# Side-chain swaps in a minibinder against D,D-heptose 1,7-bisphosphate phosphatase

The target was D,D-heptose 1,7-bisphosphate phosphatase from Bacteroidota.

Target sequence: MAKHPAVFLDRDGTLIDDVGYIKHSSEVSFYSFTFEALSLLLEHFLLFIITNQSGIAKGITTEKEVSEVNKHIIKKLKEQDIVISDTFCCPHNTEDNCECKKPRTYFIDKANLLYNIDLSRSFIIGDHPSDIQCGLNAGITPIYLLTGHGKKHQNEINKETVICSNLLEASKHIILKNNQI

Starting binder: MKFLKKKAKKAKPGGLQQILGMAREYFEDADDKELEEVYQFYEEVLEKMSIKQIKEMLEQSKIFKEHKEELKEQMERVIEIIEKVLKKKESQ

Here is the predicted structure of the unmutated complex.
């Protein structure tokens, strides 16, 4: 069966400003570089969103509110001719000991089952150490961003991890690396 | 759908399965006209695929249907289309 490379994307602090527990679509603000970055990647990769939304378990947001925010994001991307193949949302706290909260790899494994992903040519991009560890655990290449919470946790990232100032820089890095393979 | 149609015209044979995977996103909130457009796109792309690739797409579509209950009816229709194209190609 043919396998396809993918880019797994965090939502908050990666695609959109991280303003905390977003409840309403009006709180969504894309970075100015998001559409260009995703357009570059889409030429060569399936795109997925994997987001930890612990506000649901904390009772701060509801599953319906988070779903509507994610649908709004997908709709806005589609208006720019950007297709996200699937969106995966973990609603749990760390204390729930679930299988799906990053850095656990359940959603990457599920994407692979559903879409036949070539993990060795795939990437995960995020602004938190859990995104990096998720990539390492799944055998995909992590890229760390300095948007969102990235600067706050940068000292937790080992020296081998690629660090980019934003998603567009990460996308350009991925395209250059992809051309060398 | 404009992006996917353009991508399908330029795709290598191995990339067509990926394009059909992306097309599933267009089922959500689609009216009957939009759904028929997506189904027609599936058929057009499948016609360009090898028998081996179509058989792989059939297996993948059955797995997808099992894990995406909200798209069950749409995926049943997709599976019917895949089987129709496969039968046509195997008879040639």
């Amino acid at each position: 069966m043919a396998k396809h490379p993918a880019v797994f994307l965090d939502r908050d602090g990666t695609l959109i400003d991280d303003v905390g527990y977003i409840k309403h679509s009006s709180e969504v603000s894309f970075y100015s570089f998001t559409f260009e970055a995703l357009s570059l990647l889409l030429e060569h990769f399936l795109l997925f969103i994997i987001t930890n939304q612990s506000g649901i378990a904390k009772g701060i947001t509801t599953e319906k509110e988070v779903s509507e925010v994610n649908k709004h994001i997908i709709k806005k991307l589609k208006e720019q001719d950007i297709v996200i193949s699937d969106t995966f949302c973990c609603p749990h706290n760390t204390e729930d000991n679930c299988e799906c909260k990053k850095p656990r790899t359940y959603f990457i494994d599920k994407a692979n089952l559903l879409y036949n992903i070539d993990l060795s040519r795939s990437f995960i991009i995020g602004d938190h150490p859990s995104d990096i560890q998720c990539g390492l655990n799944a055998g995909i290449t992590p890229i760390y961003l300095l948007t969102g919470h990235g600067k706050k946790h940068q000292n937790e990232i080992n020296k081998e991890t690629v660090i980019c100032s934003n998603l567009l820089e990460a996308s350009k890095h991925i395209i250059l690396k992809n051309n060398q393979i | 759908m404009k992006f996917l149609k353009k991508k399908a015209k330029k795709a290598k044979p191995g990339g067509l399965q990926q394009i059909l995977g992306m097309a599933r996103e267009y089922f959500e909130d689609a009216d009957d006209k939009e759904l028929e457009e997506v189904y027609q796109f599936y058929e057009e792309v499948l016609e360009k695929m090898s028998i081996k690739q179509i058989k792989e797409m059939l297996e993948q579509s059955k797995i997808f249907k099992e894990h995406k209950e909200e798209l069950k009816e749409q995926m049943e229709r997709v599976i019917e289309i895949i089987e129709k194209v496969l039968k046509k190609k195997e008879s040639q």

All structures were predicted, and every binding outcome was computed from them rather than measured.

## 1. Gln60Asn

In the starting template, Gln60 on helix 4 hydrogen-bonded to the backbone of target Leu113 and Leu114. Gln60Asn strengthened predicted binding, and this mutant became the template.

Asn60 kept the bond to target Leu114 and rested against target Met1. Binder Gln17 also reached that methionine, and binder Gln18 gained a hydrogen bond to target His4. The shorter amide may have let the target's N-terminus settle closer.

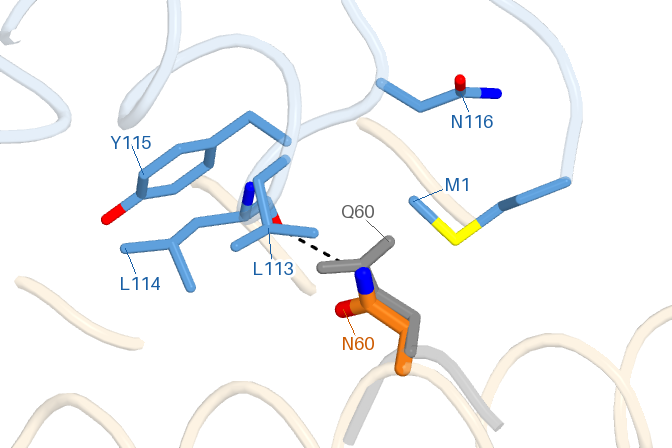
Gln60Asn near target Met1, Leu113 and Leu114, with the old side chain gray, the new one orange and target residues blue. In every panel, a dashed line is a polar contact in that particular model; the text counts only contacts that most of the models share.

## 2. Tyr26Phe/Glu56Trp

Tyr26 on helix 2 lay against target Lys78 and Val83, and Glu56 on helix 4 against target Met1. Predicted binding with Tyr26Phe/Glu56Trp worsened sharply, and the pair was dropped.

The mutant could not be placed reliably on the target. The lost hydroxyl, the lost charge or the bulky indole could each have been responsible.

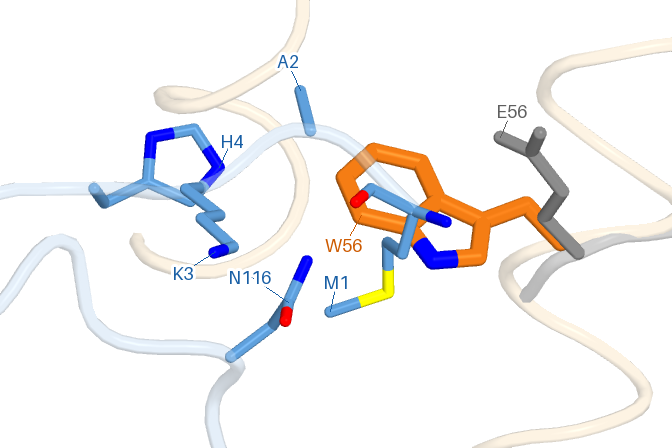
Glu56Trp, overlaid on the template's pose, near target Met1, Ala2 and His4.

## 3. Arg24Leu

Arg24 on helix 2 only grazed target Leu114 and Tyr115. The binder with Arg24Leu was predicted to underperform the template by a wide margin, so arginine stayed.

No dependable binding arrangement emerged. The arginine's sparse contacts did not explain so large a loss, though its charge or reach may have mattered.

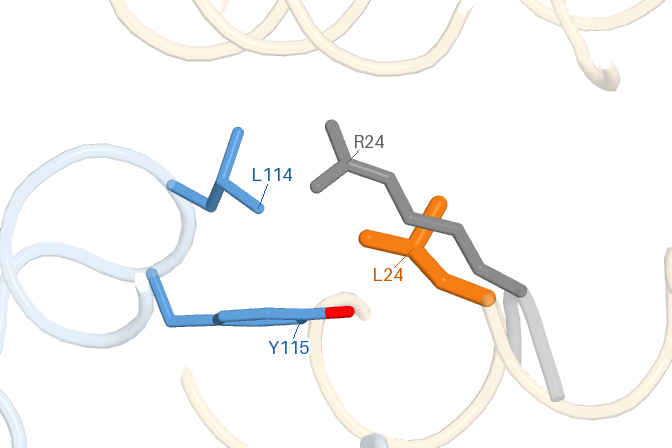
Arg24Leu beside target Leu114 and Tyr115.

## 4. Gly21Leu

Gly21 on helix 2 made marginal contact with target Tyr115. Carrying Gly21Leu, the modelled complex appeared far more stable than the template's, and the swap was kept.

Leu21 packed against target Met1, His4 and Tyr115, and helix 1 gained contacts with target Asp81. Leucine probably filled a space that glycine had left empty. That burial apparently outweighed the contacts lost between binder Gln18 and target His4, and between binder Met22 and target Val83.

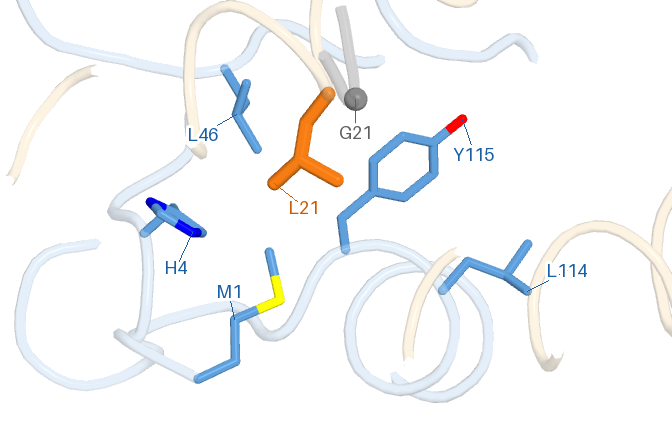
Gly21Leu among target Met1, His4, Leu46 and Tyr115.

## 5. Arg24Glu

In the new template, Arg24 hydrogen-bonded to the backbone of target Leu114. The Arg24Glu mutant was expected to bind far less tightly than the template and was set aside.

Its position on the target was uncertain. Glutamate cannot donate a hydrogen bond to a backbone carbonyl, and together with the leucine result this suggested a need for a long, positively charged donor.

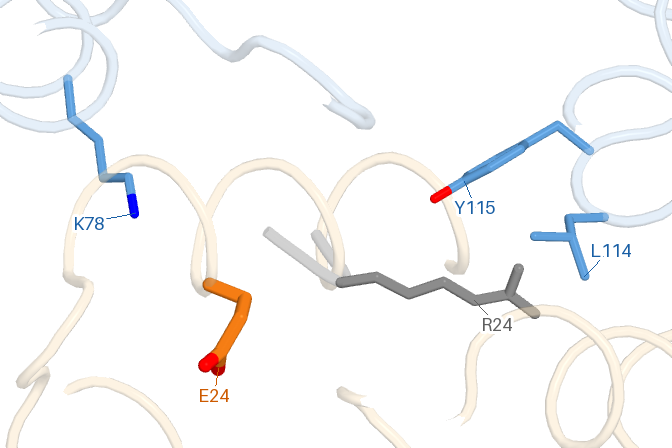
Arg24Glu, overlaid on the template's pose, with target Lys78, Leu114 and Tyr115.

## 6. Met22Asp

Met22 on helix 2 sat against target Leu42 and Leu46. Met22Asp seemed to hurt predicted binding badly and was not retained.

Asp22 left both leucines, touching target Val83 and hydrogen-bonding to target Ser85 instead. Helix 1 traded its bonds to target Asp81 and Glu43 for other contacts. The new polar bond probably could not repay the cost of placing a charge on a hydrophobic patch.

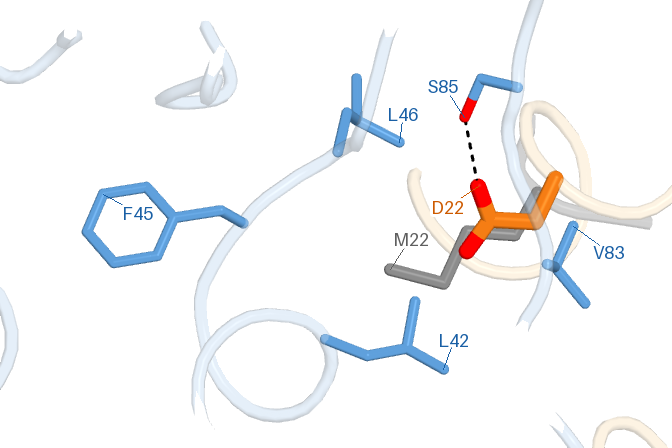
Met22Asp with target Leu42, Leu46, Val83 and Ser85.

## 7. Met57Leu/Asn60Val

On helix 4, Met57 brushed target Met1, while Asn60 leaned on the same residue and bonded to the backbone of target Leu114. Met57Leu/Asn60Val greatly weakened predicted binding, leaving the template as it was.

Leu57 made no lasting contact, and Val60 only skimmed target Leu114 and Asn116. Helix 1 also lost contacts with target Glu43 and Asp81. Poorer packing around target Met1, or valine's low helix propensity, may have contributed, but neither swap was tested alone.

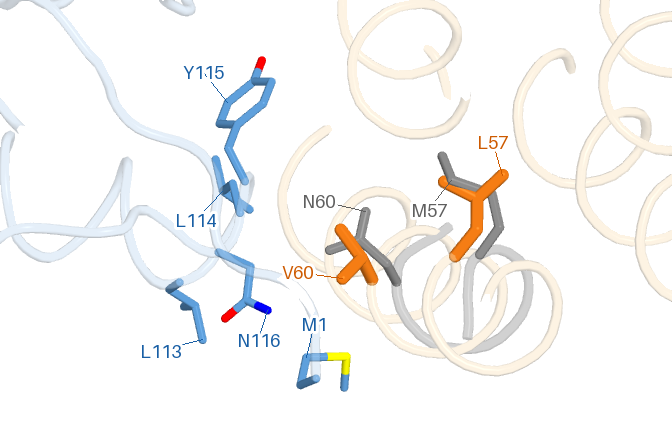
Met57Leu/Asn60Val near target Met1, Leu114 and Asn116.

## 8. Lys7Gln

Lys7 on helix 1 hydrogen-bonded to the backbone of target Glu43. Predicted binding with Lys7Gln held, and the template kept lysine.

Gln7 also bonded to target Glu43, and binder Gln18 regained contact with target His4. One long polar donor apparently served about as well as another.

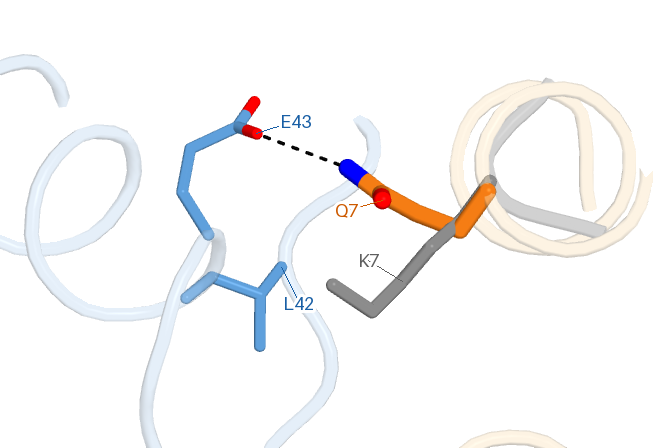
Lys7Gln beside target Leu42 and Glu43.

## 9. Phe3Tyr

Phe3 on helix 1 touched target Leu42, Glu43 and Asp81, bonding to the last through its own backbone. The binder with Phe3Tyr roughly matched the template in predicted binding and was not adopted.

Tyr3 added hydrogen bonds to target Glu43 and the backbone of target Leu42, while binder Lys2 lost its bond to target Asp81. The added bonds may have done little more than replace bonds to water.

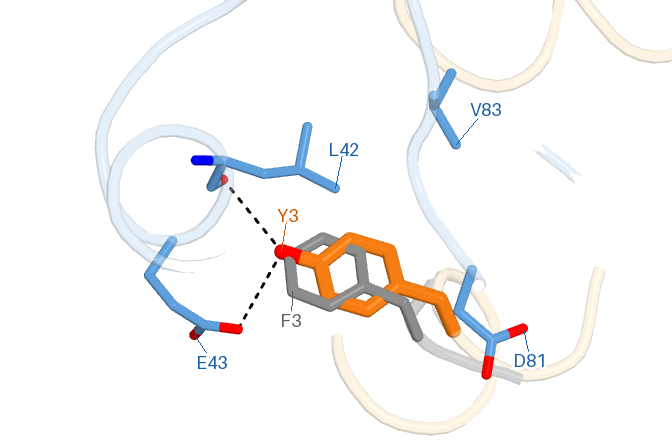
Phe3Tyr with target Leu42, Glu43 and Asp81.

## 10. Met22Phe

The template's Met22 still rested on target Leu42 and Leu46. With Met22Phe, the modelled complex appeared less stable, so methionine remained.

Phe22 touched both leucines and added target Val83, but helix 1 lost contacts with target Glu43 and Asp81 while gaining others. The rigid ring probably fitted less comfortably than flexible methionine, although it cost less than aspartate had.

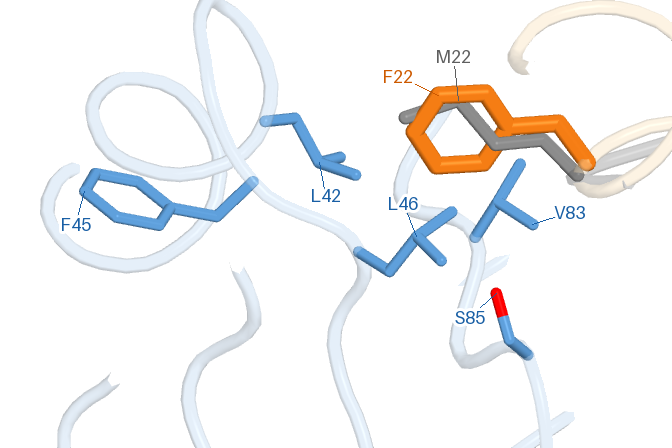
Met22Phe against target Leu42, Leu46 and Val83.

## 11. Glu25Ala/Phe27Leu

On helix 2, Glu25 contacted target Ile74, Lys78 and Val83, holding the lysine through both a salt bridge and a backbone hydrogen bond. Phe27 had no consistent target partner. The Glu25Ala/Phe27Leu mutant was expected to bind more tightly than the template and replaced it.

Ala25 kept only the backbone bond, and Leu27 stayed off the interface. Binder Gln18 and Met57 gained packing against target His4 and Met1, respectively. Alanine's preference for helices or a better-seated helix 2 might have offset the lost salt bridge, but the gain could not be assigned to either swap.

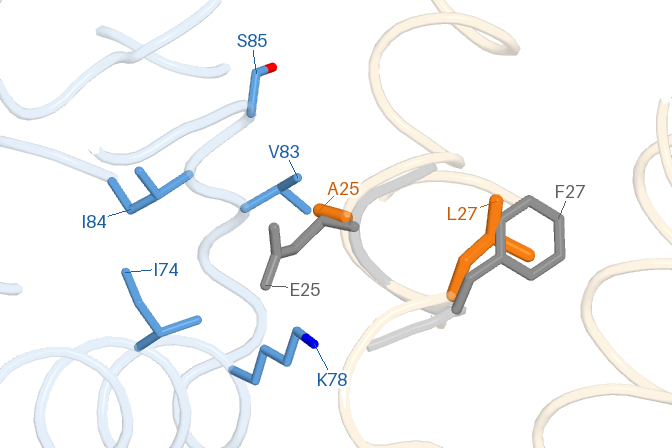
Glu25Ala/Phe27Leu with target Ile74, Lys78 and Val83.

## 12. Lys68Asp

Lys68, in a binder loop, formed a salt bridge with target Asp86. Lys68Asp seemed not to matter for predicted binding and was not carried forward.

Asp68 put a negative charge close to that same aspartate. A mobile, water-exposed loop may have softened both the original attraction and the new repulsion.

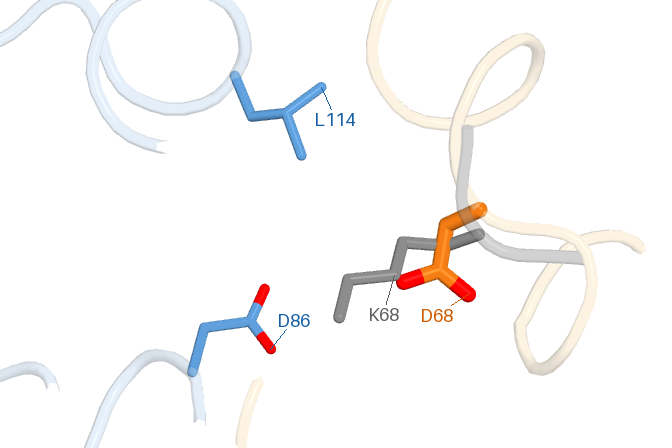
Lys68Asp near target Asp86 and Leu114.

## 13. Leu4Met/Asn60Leu

Leu4 on helix 1 had no regular target contact, whereas Asn60 touched target Met1 and bonded to the backbone of target Leu114. Leu4Met/Asn60Leu left predicted binding essentially unchanged, and the template stood.

Met4 just reached target Val83. Leu60 gave up the hydrogen bond but packed against target Met1 and Asn116, and helix 1 lost its backbone bonds to target Asp81. Nonpolar contact may have compensated, though the two swaps' effects could not be separated.

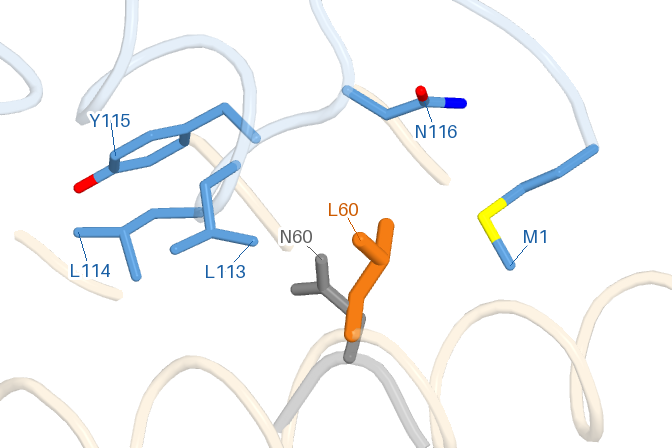
Asn60Leu near target Met1, Leu114 and Asn116.

## 14. Phe64Trp

Phe64 on helix 4 lay across target Leu114 and Tyr115. Computed binding with Phe64Trp held steady, and phenylalanine stayed.

Trp64 preserved both contacts and hydrogen-bonded to the tyrosine, while binder Gln18 lost touch with target His4. The smaller ring probably supplied most of the useful packing already.

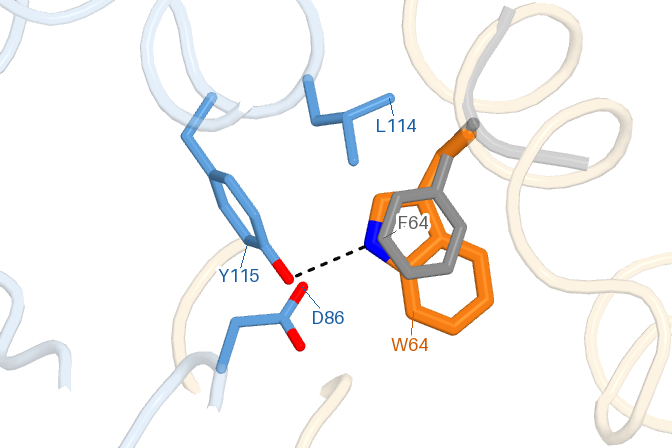
Phe64Trp against target Leu114 and Tyr115.

## 15. Glu28Gln

Glu28, in a binder loop, made glancing contact with target Lys71 and Lys78. The binder with Glu28Gln was predicted to match the template and did not replace it.

Gln28 brushed only target Lys78. The acid had probably engaged the lysines too loosely for its charge to count.

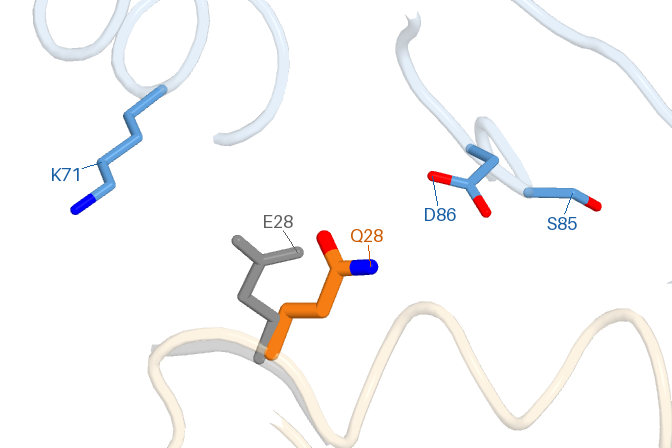
Glu28Gln with target Lys71, Ser85 and Asp86.

## 16. Gly14Arg

Gly14 on helix 2 made no persistent contact with the target. Carrying Gly14Arg, the predicted complex appeared about as stable as before, and the template kept glycine.

Arg14 found no partner either, suggesting that its added bulk and charge lay outside the interface.

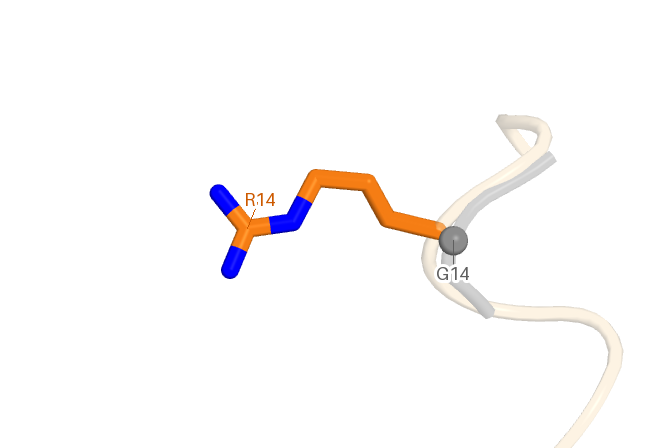
Gly14Arg, with no target residue near enough to be drawn.

## 17. Phe3Leu

In this template, Phe3 rested on target Leu42 and Glu43, and its backbone bonded to target Asp81. The Phe3Leu mutant was expected to bind about as well as the template, which was retained.

Leu3 kept the backbone bond and the contact with target Leu42. All three side chains tried here covered that leucine, so hydrophobic contact seemed to matter more than aromaticity.

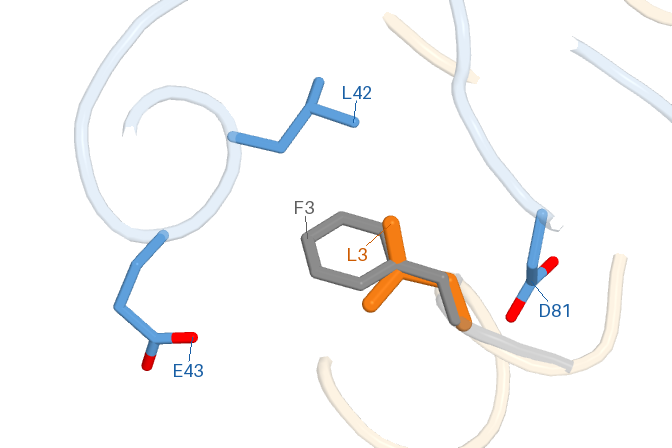
Phe3Leu beside target Leu42, Glu43 and Asp81.

## The final design and what this target wants

The best design was mutant 11, which carried Gly21Leu/Glu25Ala/Phe27Leu/Gln60Asn relative to the start. It was predicted to bind far better than the starting binder, with a confidently modelled interface.

Final binder: MKFLKKKAKKAKPGGLQQILLMARAYLEDADDKELEEVYQFYEEVLEKMSIKQIKEMLENSKIFKEHKEELKEQMERVIEIIEKVLKKKESQ

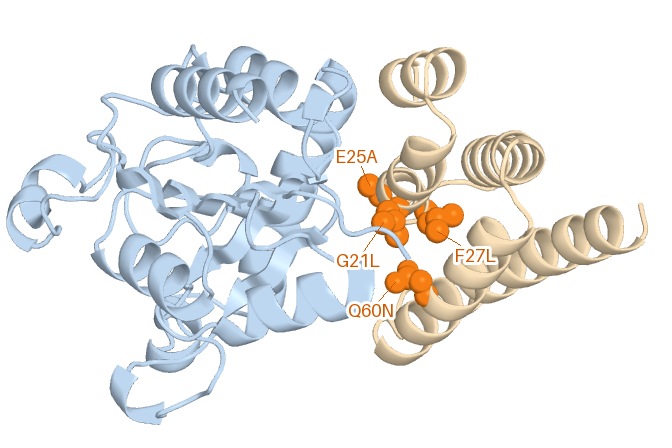
The final complex, with the target pale blue, the binder pale orange and the side chains that differ from the start as orange spheres.

The predictions favored an interface carried by binder helix 2: leucine at 21 against target Met1, His4, Leu46 and Tyr115, flexible methionine at 22 on target Leu46, and arginine at 24 reaching the backbone of target Leu114. Binder Ala25 and Leu27 were favored as a pair, while binder Tyr26, never swapped alone, covered target Lys78 and Val83.

On helix 4, they preferred asparagine to glutamine at 60, beside target Met1, and accepted either phenylalanine or tryptophan at 64. Helix 1 tolerated several hydrophobic side chains at 3 and either polar donor at 7. Charge at binder positions 14, 28 and 68 made little difference, and extra hydrogen bonds at 3 and 64 brought no clear gain.

The predictions argued against leaving glycine at binder position 21, placing an acid or a rigid ring at 22, and replacing Arg24 with a nonpolar or acidic residue. They also disfavored the pairs Tyr26Phe/Glu56Trp and Met57Leu/Asn60Val.